A minibinder for serine O-acetyltransferase

A tryptophan on a helix marks one end of the site considered here on serine O-acetyltransferase from Methylophaga nitratireducenticrescens. Beyond it lie short strands and glycine-rich loops. The structures are computed, and changes in binding are judged from those predictions rather than by experiment.

Target sequence: MSISWKETRARIKADKARLKIFFERDGAGKPLLLIMNNSFLCIYLHRLSHYFFDRGNRVLARFFWHINLILTGADISPLSDIGGGFIVQYPLCLVIVGKFGENCTVEGHGGVGGGRDVKDIGAGPGLPVVGNNVHLAMGSFILGPVSVGDDVHVQPKCFITRDVPDGAVVEVREPRKRVQKSGTGDDQQDVGL

Starting binder: DEEYELALEFIEVMKKYRKKFPPKDEFSSEAFSFKLLMKQFFFGDLSLETKRQIIDYLKESLN

Computed backbone of the complex, before any changes:
Amino acid sequence: MSISWKETRARIKADKARLKIFFERDGAGKPLLLIMNNSFLCIYLHRLSHYFFDRGNRVLARFFWHINLILTGADISPLSDIGGGFIVQYPLCLVIVGKFGENCTVEGHGGVGGGRDVKDIGAGPGLPVVGNNVHLAMGSFILGPVSVGDDVHVQPKCFITRDVPDGAVVEVREPRKRVQKSGTGDDQQDVGL
Amino acid sequence: DEEYELALEFIEVMKKYRKKFPPKDEFSSEAFSFKLLMKQFFFGDLSLETKRQIIDYLKESLN
Repeated sequence: MSISWKETRARIKADKARLKIFFERDGAGKPLLLIMNNSFLCIYLHRLSHYFFDRGNRVLARFFWHINLILTGADISPLSDIGGGFIVQYPLCLVIVGKFGENCTVEGHGGVGGGRDVKDIGAGPGLPVVGNNVHLAMGSFILGPVSVGDDVHVQPKCFITRDVPDGAVVEVREPRKRVQKSGTGDDQQDVGL
Repeated sequence: DEEYELALEFIEVMKKYRKKFPPKDEFSSEAFSFKLLMKQFFFGDLSLETKRQIIDYLKESLN
């Protein structure tokens, strides 16, 4: 079922509302026009791209997708169904193809996409489904048809290829104590590595 | 060096990945997934262990 303009407007309204809370908590002044803020501009252009894509207008979908990529640096697939209240904190180097619930936050240099197979768990073949109130920190990415639950916090630089239960905090394991350099031979044993 | 050898291996795996999951067009999930993988591997500031894990994960998808 294609997304309605009413639903698209509702999602934009939720995006605005949630972003205003961010401005207040960060102590930053309100921008004169919200569209001048890269985080809002990013999701706003995606909302337009998705709306036209979902209605079969590939010309306008491509237009808004490309303008978004040029202006904000985020590469968000028009097919991505993203719930309201979405915040893109640092749009640069973000690639998204998948489904998100409500009130998610993503930082840049990461994203979500397919990786392994064509299983469809609700976002299209091979694509991840992310729940509500999820935070995807800088450099983290999710691959494949995996489900990330509600209220999940993904710490920086995490690589996720398996389902994540509700309320989880995903983090990188402590660095290995042994570092093996190419061609150097006998590196330190895994002591405390 | 080991990073260079991993990059060569990744490129070969990605060639096979693209053949197995060819994008129908620029909007397809496969096209975006390919871009995400390329970006993260080369520009994601990932450890060699994580890069190895990505390669192994993709090899499983090719079987």

The loop after the binder's first helix meets that tryptophan, Trp65, and the target's Arg58 and Arg62. The second helix crosses the target strands bearing Asp75, Val95 and Leu143, and the third lies against the target's Phe141, Phe159 and Arg116. Each variant is made from the best design so far, called the reference, and compared with it. Substituted residues always belong to the binder, and the partners they touch to the target.

The first variant changes Glu2 to Gln, Tyr17 to Glu and Phe27 to Gln. In the first helix, Glu2 has no lasting contact and Tyr17 rests on Gly115, while the loop residue Phe27 nestles among Phe53, Arg58, Ala61, Arg62, Trp65 and Pro78. The variant is expected to be a weaker binder. Gln27 keeps only Trp65, and neither Gln2 nor Glu17 engages the target. A slender amide probably cannot fill the space of the aromatic ring.

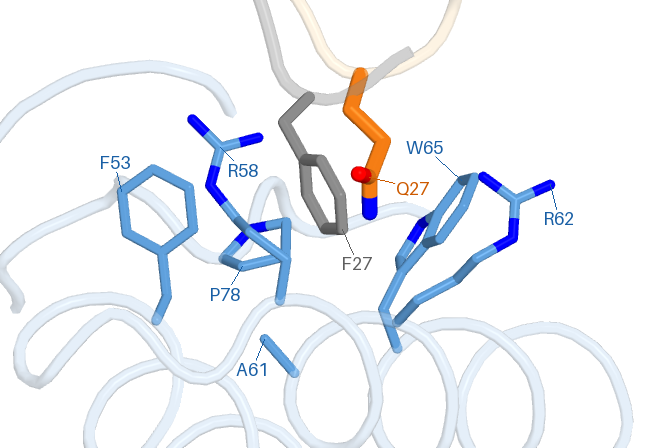
Phe27 to Gln, with the old side chain gray, the new one orange, and target residues including Phe53, Arg62 and Trp65 blue. Only one of the repeated predictions is pictured each time, with dashes for its possible hydrogen bonds; the description keeps to bonds found in a majority of the models.

In the second helix, Ser29 to Ala, Lys35 to Ala and Gln40 to Met come together. Ser29 touches Leu127, Lys35 forms a salt bridge with Asp75, and Gln40 lies on Phe141 while hydrogen bonding to the Gly139 backbone. A weaker binder is expected. The contacts with Leu127 and Phe141 survive, but the salt bridge and hydrogen bond vanish, and either loss could be responsible.

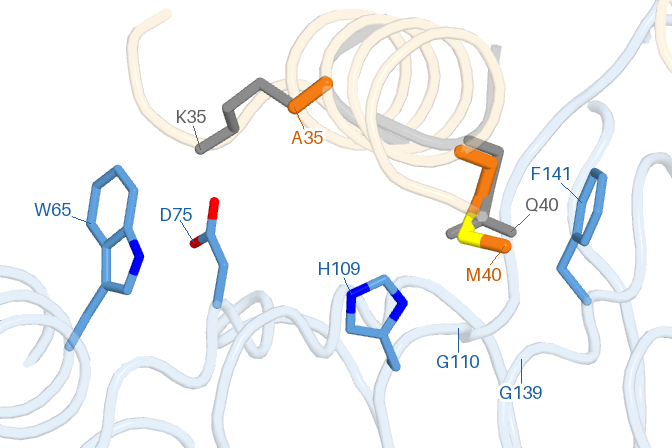
Gln40 to Met and Lys35 to Ala, with the target's Asp75, Gly139 and Phe141.

Glu2 to Met alters a residue with no partner, and comes with Phe21 to Asn, in the loop against Val118, and Leu37 to Gln, in the second helix against Leu143. This variant is expected to be a much weaker binder. It cannot be placed reliably on the target, so its contacts are unknown. Making two hydrophobic contact residues polar is a plausible cause.

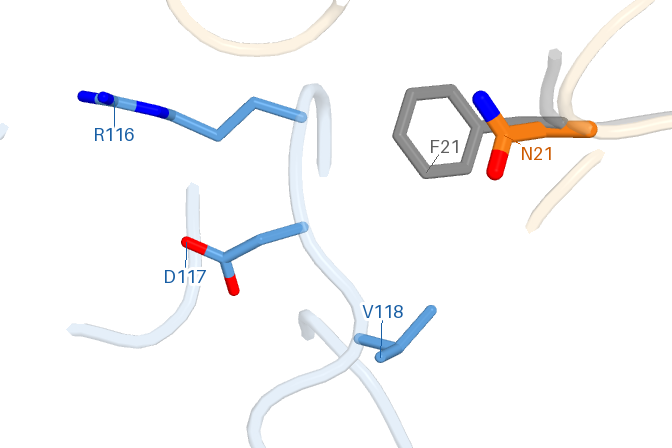
Phe21 to Asn, beside the target's Arg116, Asp117 and Val118.

The next variant pairs Leu36 to Ile with Ser61 to Glu. Leu36 reaches from the second helix to Val95, Gly111, Val112 and Leu143, and Ser61, in the third, touches Arg116. The result is expected to be a weaker binder. Ile36 trades Leu143 for Phe141, Glu61 only grazes Arg116, and the binder's Tyr57 no longer rests on Gly115 or Arg116. Branching nearer the backbone at position 36 may shift how the helices sit.

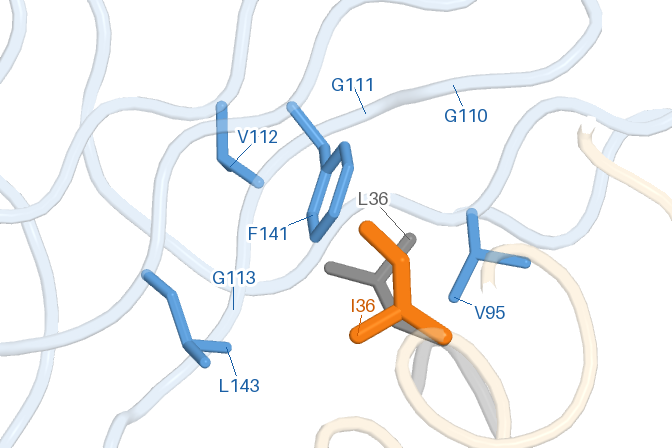
Leu36 to Ile, among the target's Val95, Val112, Phe141 and Leu143.

Ser29 to Ala returns, now with Leu46 to Val and Ile54 to Met. Ser29 meets Leu127, the loop residue Leu46 meets Phe141, and Ile54, in the third helix, touches Phe141 and Phe159. The variant is expected to be a stronger binder, and all three substitutions enter the reference. Ala29 and Met54 keep the same partners, Val46 withdraws, and the binder's Thr50 gains Phe141. Alanine may steady the helix and flexible methionine may fit the rings better, but the contacts offer no clear explanation.

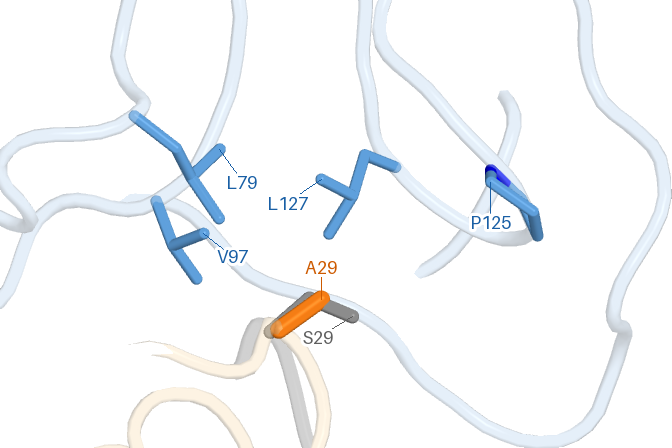
Ser29 to Ala, near the target's Leu79, Val97, Pro125 and Leu127.

Leu36 to Asn, Thr50 to Val and Met54 to Val follow. Leu36 occupies the patch between Val95 and Leu143, while Thr50 and Met54 each touch Phe141 and Phe159. A much weaker binder is expected. Asn36 lets go of Val112 and Leu143, Val50 loses Phe141, and Val54 retains both rings. Burying a short polar side chain on a nonpolar patch is a likely cost.

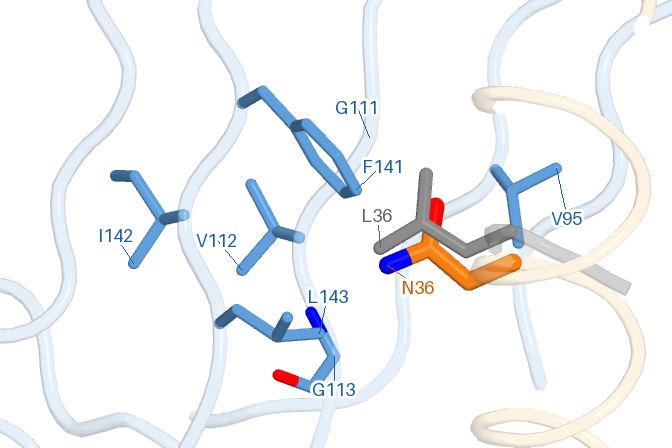
Leu36 to Asn, with the target's Val95, Gly111, Val112 and Leu143.

Another variant combines Gln40 to Met with Tyr57 to Leu. In the reference, Gln40 hydrogen bonds to the backbone of His109 and Gly139. Tyr57, in the third helix, lies among Gly115, Arg116, Leu143, Phe159 and Thr161 and hydrogen bonds with Arg116. This design is expected to be a much weaker binder. Met40 touches Phe141 and Phe159, and Leu57 keeps only Phe159 and Thr161. Neither preserves the hydrogen bonds, which suggests that hydrocarbon contact alone serves these loops poorly.

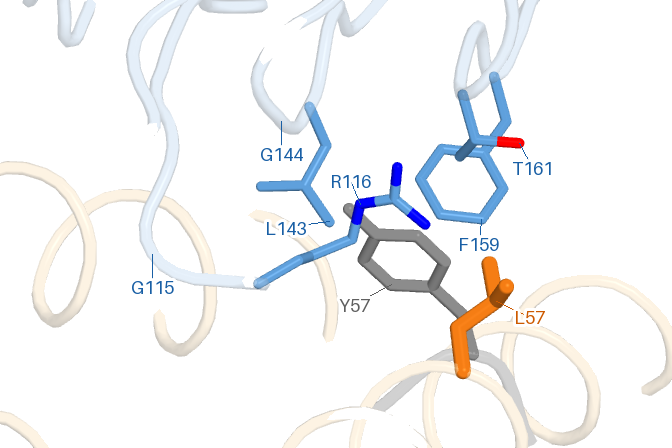
Tyr57 to Leu, with the target's Arg116, Leu143, Phe159 and Thr161.

Phe32 to Ile, Lys39 to Gly and Tyr57 to Phe are made together. In the second helix, Phe32 spans Trp65, Asp75, Ile76, Ser77, Pro78 and Val97, and Lys39 leans on Val95; Tyr57 bonds to the Arg116 backbone. The combination is expected to be a much weaker binder. Ile32 reaches only Trp65, Ser77 and Val97, Gly39 loses contact, and Phe57 stays in place without hydrogen bonding. Reduced packing, the missing hydroxyl and glycine's tendency to loosen helices may all contribute.

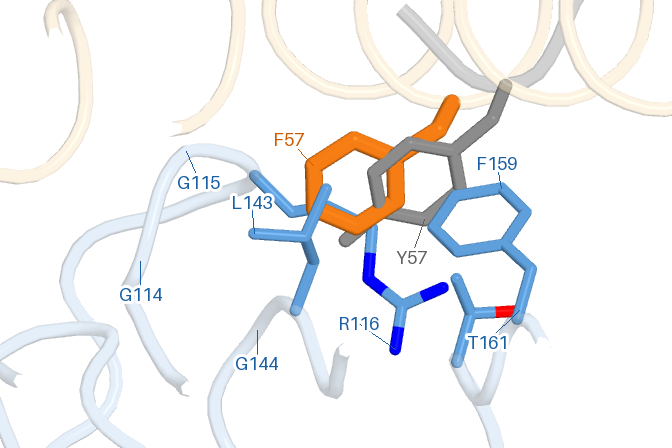
Tyr57 to Phe, beside the target's Gly115, Arg116, Leu143 and Gly144.

Phe32 to Leu and Leu36 to Phe exchange the side chains that face Trp65 and Val112, respectively. The exchange is expected to give a weaker binder. Leu32 gains Leu79 but loses Asp75, Ile76 and Pro78, whereas Phe36 keeps the old partners and adds Gly113 and Phe141. The binder's Gln40 loses its bond to Gly139. Extra bulk at position 36 apparently does not make up for these losses.

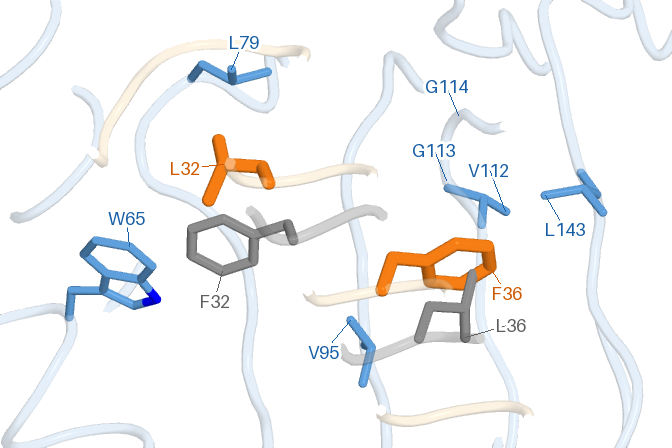
Leu36 to Phe and Phe32 to Leu, with the target's Trp65, Leu79, Val95 and Leu143.

Next come Phe21 to Leu and Phe32 to Tyr. Phe21 touches Arg116 and Val118 in the reference, and Phe32 lies against Trp65 and Asp75 without hydrogen bonding to either. A stronger binder is expected, and both substitutions are carried forward. Leu21 touches Arg116 and Asp117. Tyr32 hydrogen bonds to Trp65 and Asp75 and extends its packing to Val95 and Ile96. Its hydroxyl probably satisfies polar groups at the edge of the pocket, although its effect cannot be separated from that of Leu21.

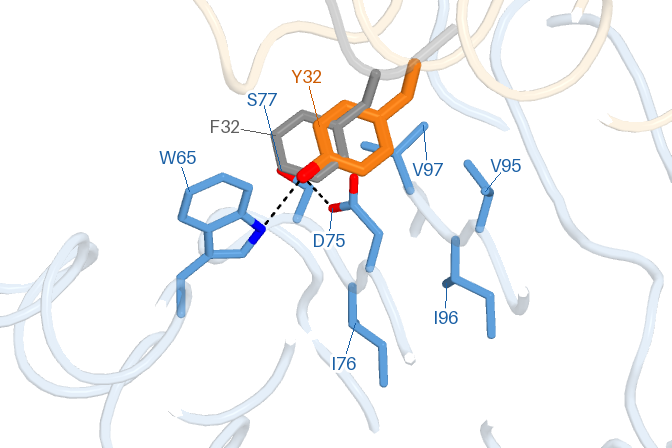
Phe32 to Tyr, among the target's Trp65, Asp75, Ser77 and Val97.

Tyr32 to Glu is then joined by Thr50 to Glu and Met54 to Leu. Tyr32 bridges Trp65 and Asp75, and the other two cover Phe141 and Phe159. The variant is expected to be a much weaker binder. No dependable bound arrangement emerges. One new carboxylate would face Asp75 and the other a pair of aromatic rings, and both settings are likely to be unfavorable.

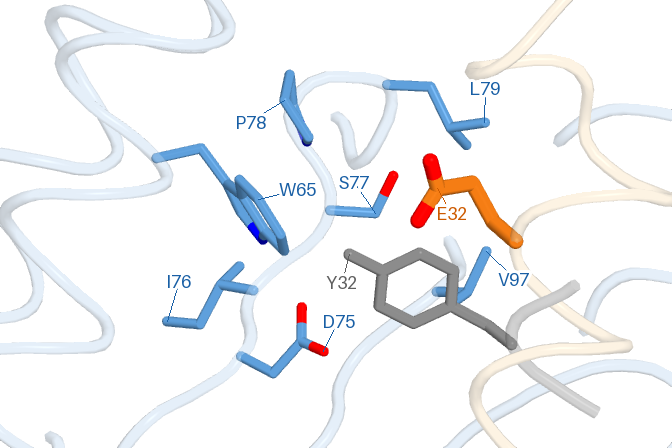
Tyr32 to Glu, with the target's Trp65, Asp75, Ser77 and Pro78.

A further variant carries Lys24 to Glu, Lys39 to Glu and Gln40 to Met. The loop residue Lys24 has no regular partner. Lys39 now hydrogen bonds to the backbone of Cys93 and Gly110, and Gln40 to that of Gly139. A much weaker binder is expected here. Glu24 remains free, Glu39 touches only Val95, and Met40 lies against His109, Gly110, Gly139 and Phe141. Neither Glu39 nor Met40 has a side-chain donor, probably leaving the target's carbonyls unsatisfied.

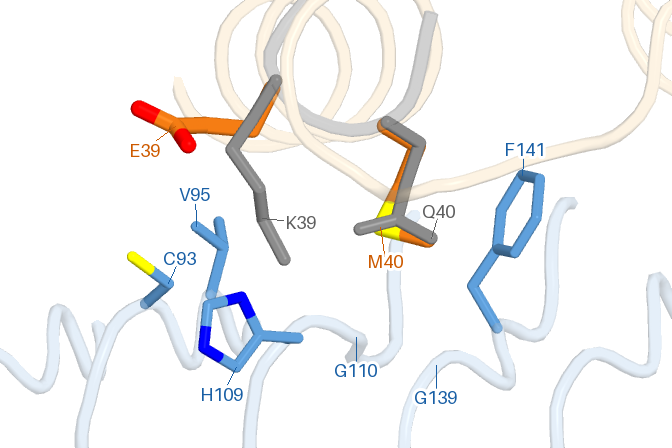
Gln40 to Met and Lys39 to Glu, near the target's Cys93, Gly110, Gly139 and Phe141.

Glu49 to Met, Tyr57 to Asp and Glu60 to Ser all fall in the third helix. Glu49 has no persistent contact in the reference, Tyr57 touches Arg116, Leu143 and Thr161, and Glu60 forms a salt bridge with Arg116. Together they are expected to give a much weaker binder. Its position on the target is uncertain, but losing both the ring and the salt bridge would plausibly release the Arg116 loop.

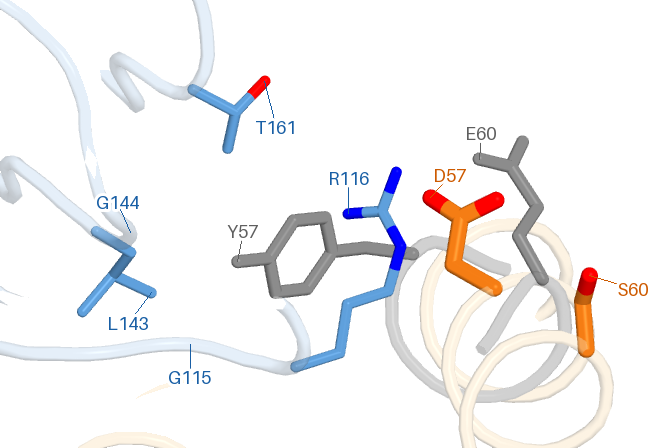
Tyr57 to Asp and Glu60 to Ser, with the target's Arg116, Leu143 and Thr161.

In the second helix, Glu30 to Arg accompanies Gln40 to Tyr. Glu30 just brushes Val118, and Gln40 bonds to Gly139 beside Phe141. This variant is expected to be a much weaker binder. Arg30 and Tyr40 form backbone hydrogen bonds to Gly115 and Cys93, respectively, while the Gly139 bond disappears, as does one from the binder's Ser33 to Gly115. The larger side chains may disturb the fit, though the contacts do not explain so large a change.

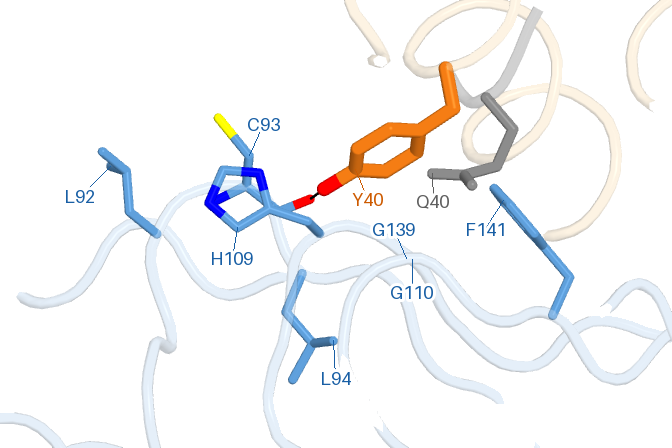
Gln40 to Tyr, among the target's Cys93, His109, Gly139 and Phe141.

Lys35 to Met and Tyr57 to Asp replace the residues that pair with Asp75 and bond to the Arg116 backbone. The outcome is expected to be a much weaker binder, and no trustworthy placement is found. Methionine cannot form the salt bridge, and aspartate is probably too short and too charged to stand in for tyrosine against Leu143.

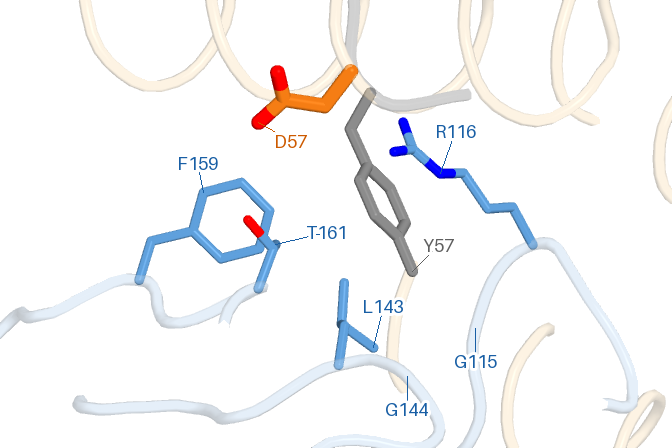
Tyr57 to Asp, laid onto the reference's pose, with the target's Arg116, Leu143 and Thr161.

Lys39 to Tyr, Met54 to Trp and Tyr57 to Asp make up another variant. Lys39 bonds to Cys93 and Gly110, Met54 covers Phe141 and Phe159, and Tyr57 holds Arg116. It is expected to be a much weaker binder. The prediction settles on no clear complex. The new rings may crowd the interface, but every variant containing Asp57 behaves this way, which points toward that substitution without isolating it.

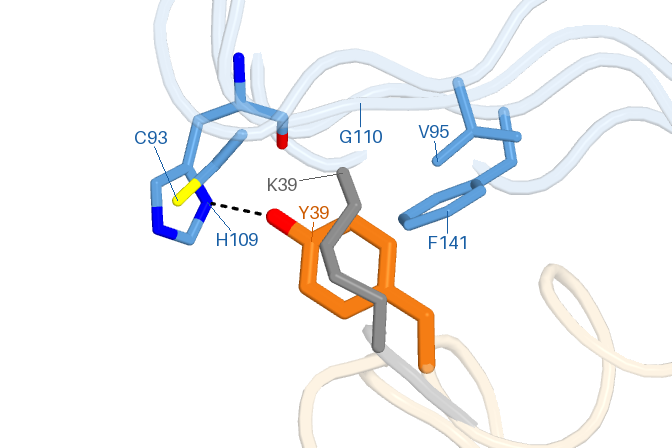
Lys39 to Tyr, beside the target's Cys93, Val95 and Gly110.

The best design carries Phe21 to Leu, Ser29 to Ala, Phe32 to Tyr, Leu46 to Val and Ile54 to Met. It is expected to be a much stronger binder than the starting design, and its interface is predicted with confidence.

Final binder: DEEYELALEFIEVMKKYRKKLPPKDEFSAEAYSFKLLMKQFFFGDVSLETKRQMIDYLKESLN

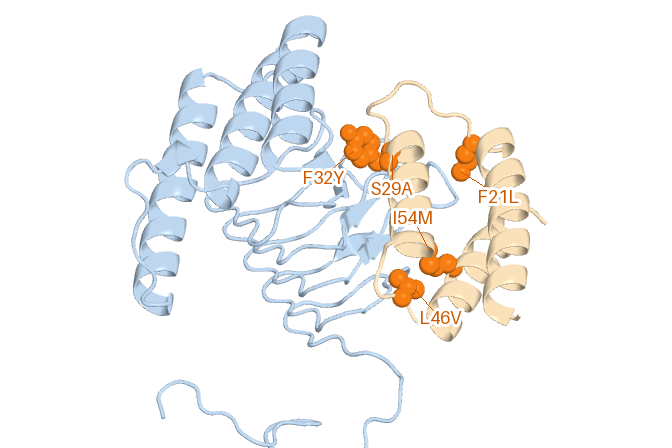
The whole final complex, with the target pale blue, the binder pale orange, and side chains that differ from the start as orange spheres.

Against this target, the predictions favor a hydrophobic face edged with hydrogen-bond donors. Aromatic binder residues hold both ends: Phe27 and Tyr32 beside the target's Trp65, with the hydroxyl also reaching Asp75, and Tyr57 against the Arg116 loop. Between them, leucine at position 36 suits the patch from Val95 to Leu143, and Thr50 and Met54 cover Phe141 and Phe159. The binder's Lys39 and Gln40 bond to exposed target backbone, while Lys35 and Glu60 complement the charges of Asp75 and Arg116.

Because the substitutions come in groups, the preference at each position is an inference. The predictions disfavor removing the aromatic rings at positions 27, 32 and 57, putting amides or acids on the hydrophobic face, and giving up lysine or glutamine at positions 39 and 40, even for side chains that touch more of the target.